Side-chain replacements in a minibinder against a Cytophagales protein

The target was a carboxypeptidase regulatory-like domain-containing protein from Cytophagales. Its site consisted mostly of strands and loops, where aromatic and aliphatic side chains lay among polar groups.

Target sequence: MFKKVIYTLVALLGFTLCTQAQTAPQSIITGKITDENGTAIKAKIRLIDVAENKVIGEVNETTPSKEHHFEFKGNYQEGKYLMYVSAAGYMFYSTYIALDYSEKTPKILNIRLKKLK

Starting binder, 80 residues: SREELWEEMFQLVQLFIEATGGDPQLLIYYNKARNASEKEREKKFSELLKKLREYTDKSDNPELKQYLKEIEELWKRVQQ

Every structure and binding outcome described here came from computation, not from experiment. In the starting model, the binder's first helix lay against target Met91, Phe92 and Leu116, the following loop met target Arg46, and the second helix covered a patch including target Ile48, Leu82 and Tyr84.

1. The form with lysine in place of Glu18 and glycine in place of Asp60 was predicted to perform better than the starting design. In the first helix, Glu18 had hydrogen-bonded to target Tyr84 and Ser86. Lysine instead bonded to the backbone of target Ala87 and Tyr90, whose carbonyls suit an amino group, and still touched target Phe92. Loop position 60 made no steady contact, so lysine was the likelier cause, though this variant did not isolate it. Both replacements were kept.

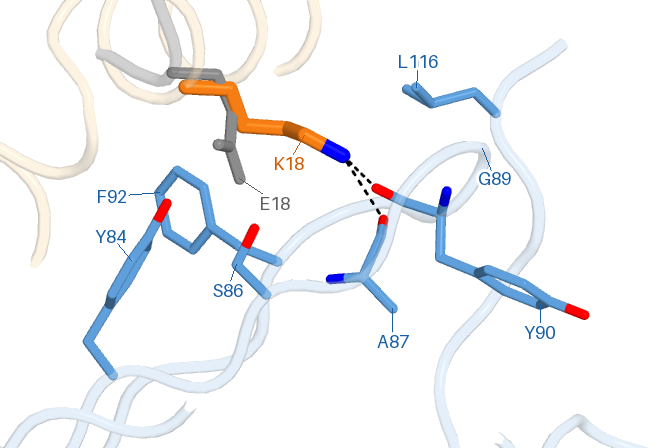
Lysine (orange) in place of binder Glu18 (gray), with target residues in blue, including Tyr84, Ser86, Ala87 and Tyr90. Here and below, any dashes link polar atoms that lie close in one sampled model; the discussion ignores those that don't recur across predictions.

2. The pairing of valine in place of Gln11 and isoleucine in place of Leu27 was classed as enhancing predicted affinity. Position 11 only grazed the target either way. In the second helix, Leu27 had rested on target Tyr84 and Phe92, whereas isoleucine met target Ile48, Leu82 and Tyr84, and binder Pro24 and Ile28 gained contacts. Closer nonpolar packing may explain the gain. Both replacements were carried forward.

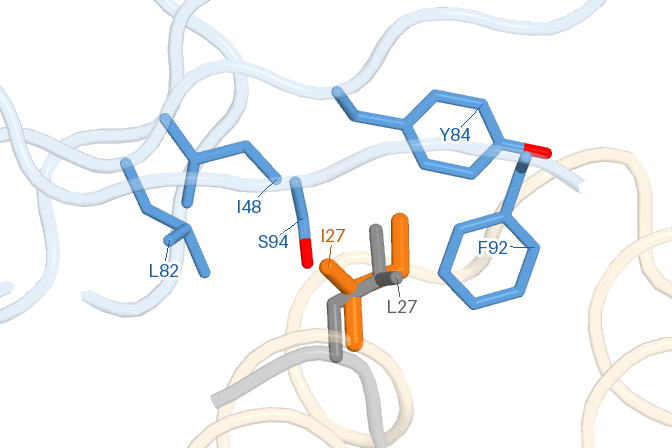
Isoleucine in place of binder Leu27, with target Ile48, Leu82, Tyr84 and Phe92.

3. Computation put alanine in place of Lys18 far below the best design so far. A methyl group could neither bond to the target backbone nor reach target Phe92, which suggested that lysine's contacts mattered considerably.

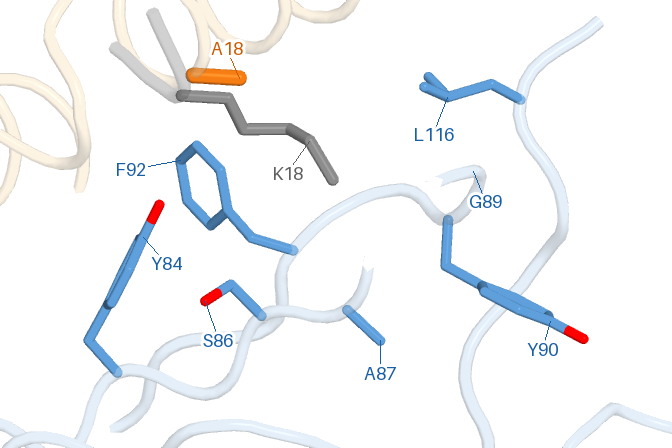
Alanine in place of binder Lys18, with target Ala87, Tyr90 and Phe92.

4. The form with asparagine in place of both Gln14 and Leu15 was predicted to perform on a par with the best design so far. Asn14, a shorter amide, preserved the packing against target Met91 and Phe92 and the hydrogen bond to the latter's backbone. Asn15 only brushed target Leu116, where leucine had packed. Neither was kept.

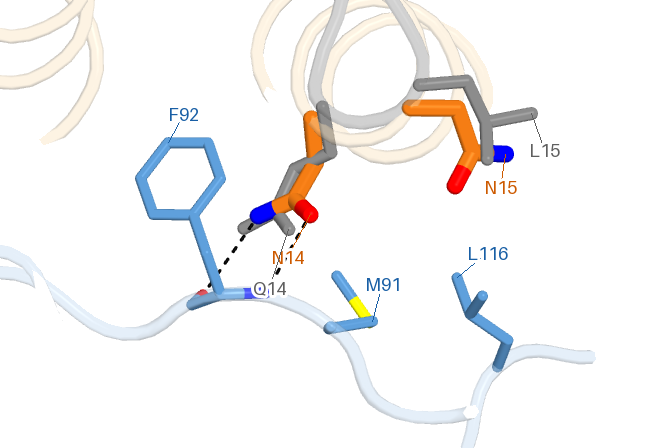
Asparagines in place of binder Gln14 and Leu15, with target Met91, Phe92 and Leu116.

5. Glutamate in place of Gly21 was classed as neutral for predicted affinity. This loop residue bonded to target Arg46 through its backbone both before and after, so the added side chain apparently contributed little. Glycine stayed.

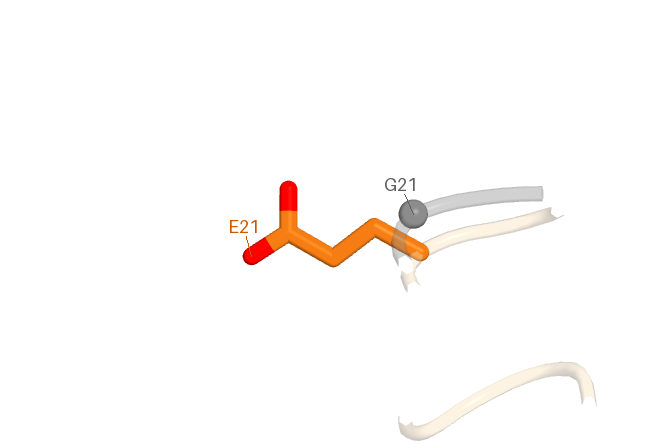
Glutamate in place of binder Gly21, with no target residue near enough to draw.

6. Modelling ranked glutamate in place of Gly22 below the best design so far. Glycine's backbone bond to target Arg46 gave way to salt bridges with target Lys44 and Arg46, plus packing and a hydrogen bond with target Tyr84. However, binder Gly21 lost its bond to target Arg46, and binder Ile27 left target Leu82. The new contacts seemingly did not repay the disturbance to the loop.

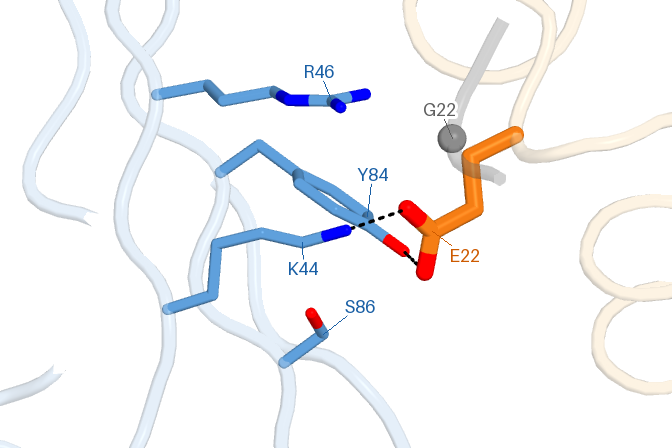
Glutamate in place of binder Gly22, with target Lys44, Arg46 and Tyr84.

7. The form with serine in place of Gly22 was predicted to perform worse than the best design so far. Serine retained the backbone bond and added contacts with target Tyr84, but binder Pro24 and Ile27 lost target Val55 and Leu82, respectively. Since even a small side chain was costly, the loop probably relied on glycine's compactness or conformational freedom.

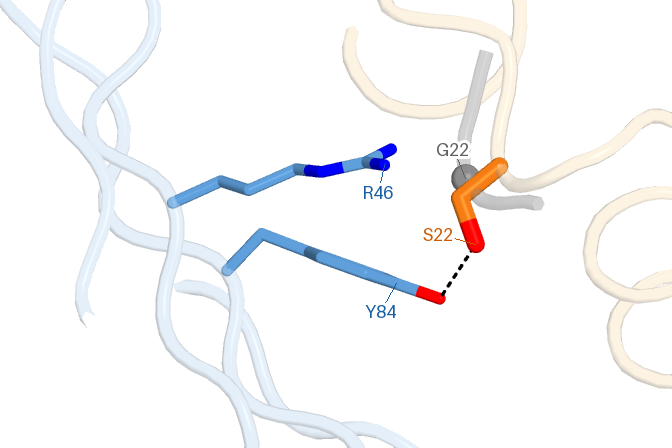
Serine in place of binder Gly22, with target Arg46 and Tyr84.

8. Phenylalanine in place of Ile28 was classed as greatly reducing predicted affinity. Isoleucine had nestled among target Ile48, Val50, Asn53 and Leu82, of which the ring reached only Val50. Binder Gly22, Pro24 and Ile27 also lost contacts, as though the bulkier residue had displaced the second helix.

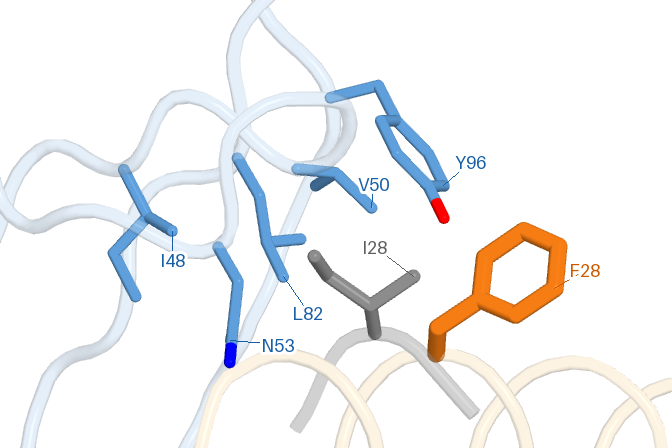
Phenylalanine in place of binder Ile28, with target Ile48, Val50, Asn53 and Leu82.

9. Computation put leucine in place of Lys18 below the best design so far. Leucine lay against target Phe92 and Leu116 but could not supply lysine's hydrogen bonds. The loss was smaller than with alanine, suggesting that both lysine's hydrocarbon stem and its charged tip were useful.

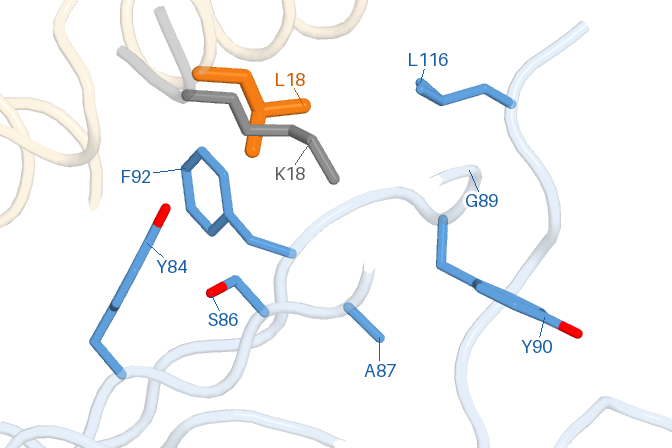
Leucine in place of binder Lys18, with target Ala87, Tyr90, Phe92 and Leu116.

10. The form with leucine in place of Val11 was predicted to match the best design so far. A glancing contact with target Met91 became an equally faint one with target Leu116, consistent with a position at the rim of the interface. Valine stayed.

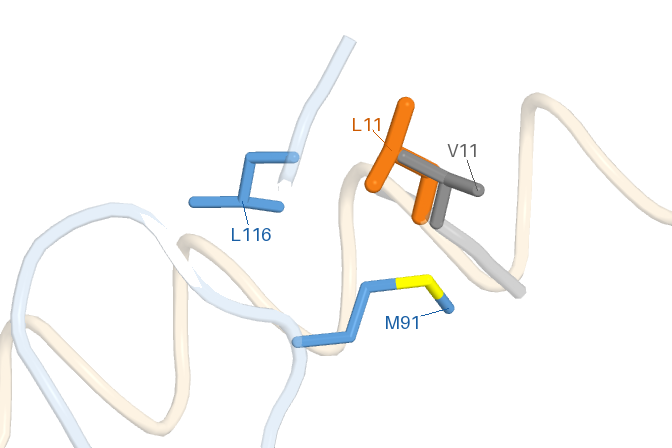
Leucine in place of binder Val11, with target Met91 and Leu116.

11. The variant with glutamate in place of Leu15 and phenylalanine in place of Ile27 was classed as greatly reducing predicted affinity. Position 15 lost target Leu116, and position 27 exchanged target Leu82 for Phe92. Although binder Gln14 gained a bond to the backbone of target Tyr90, binder Lys18 lost its bonds to the target backbone and binder Gly22 its bond to target Arg46. Either replacement could have been responsible.

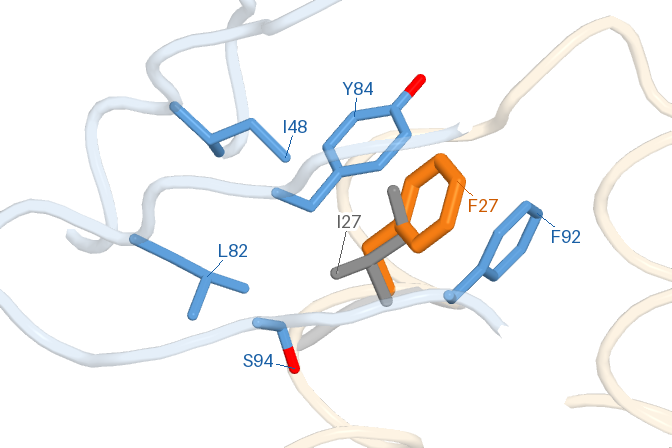
Phenylalanine in place of binder Ile27, with target Ile48, Leu82, Tyr84 and Phe92.

12. Modelling ranked methionine in place of Ile17 far below the best design so far. From the first helix, isoleucine had pressed against target Phe92. With flexible, unbranched methionine, the binder could not be placed reliably, so there were no new contacts to explain the loss.

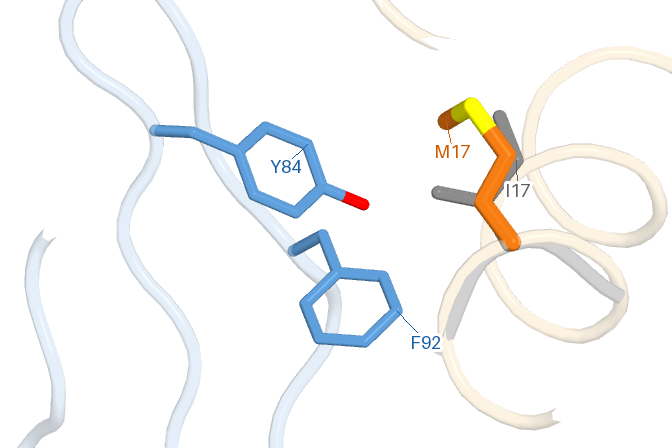
Methionine in place of binder Ile17, with target Tyr84 and Phe92.

13. The form with valine in place of Gln14 and methionine in place of Ile27 was predicted to perform far worse than the best design so far. No trustworthy arrangement of the complex emerged. Valine lacked the amide that had bonded to the backbone of target Phe92, and methionine may have fitted the nonpolar patch poorly, but their effects could not be separated.

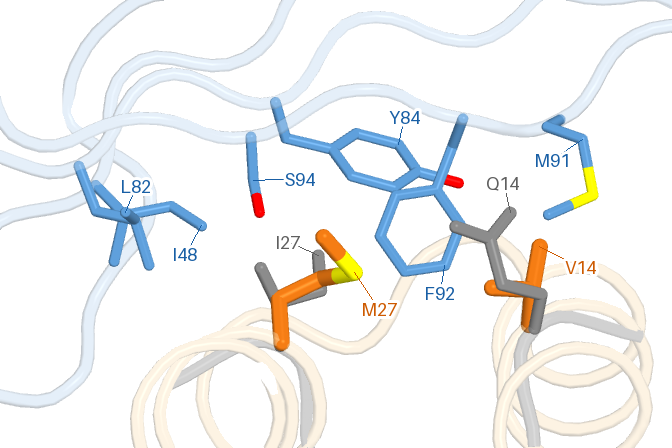
Valine and methionine in place of binder Gln14 and Ile27, overlaid on the earlier pose, with target Ile48, Tyr84, Met91 and Phe92.

14. Phenylalanine in place of Ile17 was classed as greatly reducing predicted affinity. The binder's position was left uncertain. An aromatic ring may have been too large for the space that isoleucine filled beside target Phe92.

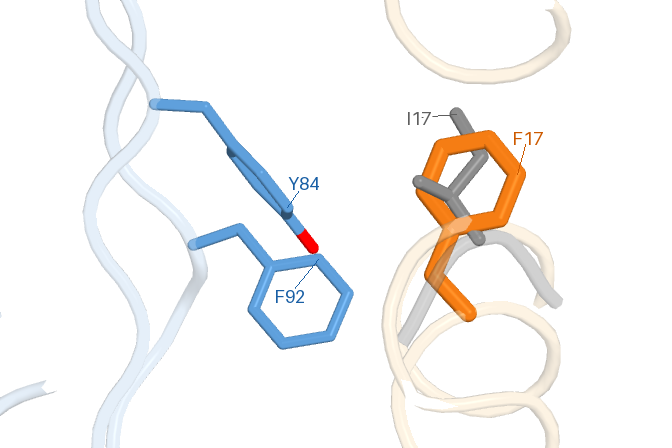
Phenylalanine in place of binder Ile17, with target Tyr84 and Phe92.

15. Computation put arginine in place of Leu15 above the best design so far. Arginine preserved the packing against target Leu116 and added a hydrogen bond to the backbone of target Lys117, while binder Lys18 also came to rest on that leucine. A long stem with a hydrogen-donating tip evidently suited the end of the target chain. The replacement was kept.

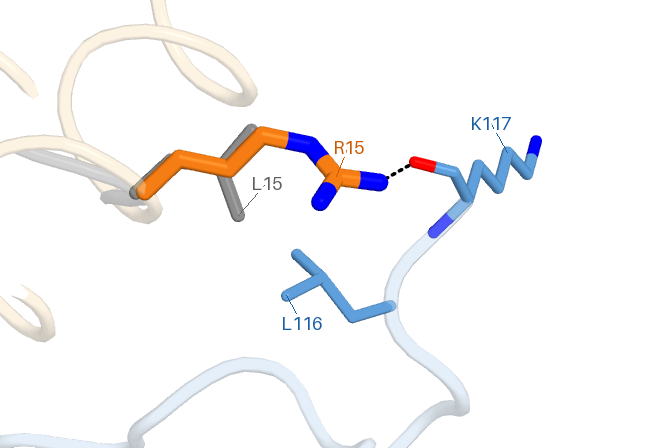
Arginine in place of binder Leu15, with target Leu116 and Lys117.

16. The form with histidine in place of Asn31 was predicted to perform better than the best design so far. In the second helix, asparagine had touched target Leu82 and hydrogen-bonded to target Ser94. Histidine did both and also lay against target Ser94, Thr95 and Tyr96. Its polar ring probably helped by covering more of the strand without giving up the bond, and it was carried forward.

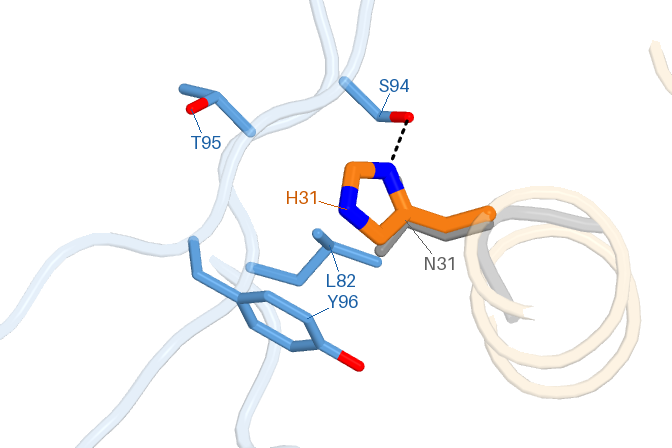
Histidine in place of binder Asn31, with target Leu82, Ser94, Thr95 and Tyr96.

17. The variant with glutamine in place of Arg15 and leucine in place of Ile27 was classed as greatly reducing predicted affinity. Glutamine scarcely reached target Leu116 and lost the bond to target Lys117, while leucine traded target Ile48 for Phe92. Binder Lys18 and Pro24 lost contacts too. Both helices seemed to loosen, though neither replacement was tested alone.

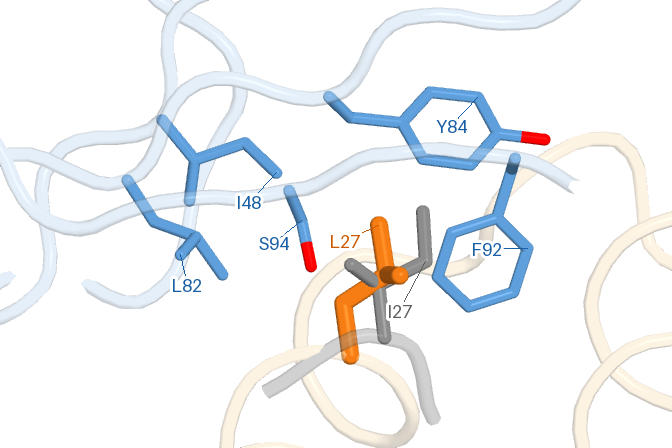
Leucine in place of binder Ile27, with target Ile48, Tyr84 and Phe92.

18. Modelling ranked valine in place of Ile17 far below the best design so far. Valine kept the branching and was only one carbon smaller, yet gave no dependable model of the complex. Together with methionine and phenylalanine, this implied a strict shape requirement beside target Phe92.

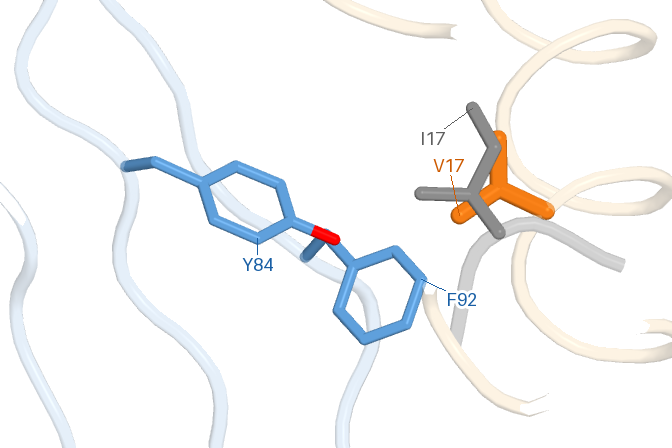
Valine in place of binder Ile17, with target Tyr84 and Phe92.

The best design overall was variant 16, carrying Val11, Arg15, Lys18, Ile27, His31 and Gly60. It was predicted to be far better than the start, and its interface was modelled with confidence.

Final sequence: SREELWEEMFVLVQRFIKATGGDPQLIIYYHKARNASEKEREKKFSELLKKLREYTDKSGNPELKQYLKEIEELWKRVQQ

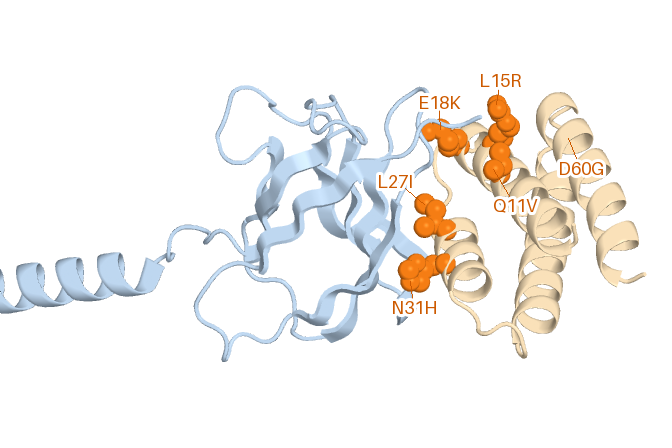
The final complex, with the target pale blue, the binder pale orange and side chains that differ from the start as orange spheres.

On the binder's first helix, the predictions favored isoleucine at 17 against target Phe92, surrounded by side chains that both packed and bonded to the target backbone: an amide at 14, arginine at 15 and lysine at 18. In the loop, they favored glycine at 22, with the backbone of 21 and 22 engaging target Arg46. On the second helix, they favored isoleucines at 27 and 28 over the patch around target Ile48, and histidine at 31 beside target Ser94. Binder Pro24, Gln25 and Tyr30 added packing but were never varied, while positions 11 and 21 tolerated change.

The predictions disfavored replacing binder Ile17, removing the charged tip at 18, adding a side chain at 22 and putting a bulky ring at 28. Alternatives to isoleucine at 27 also fared poorly, though only in paired replacements. New contacts tended to help most when the neighboring ones survived.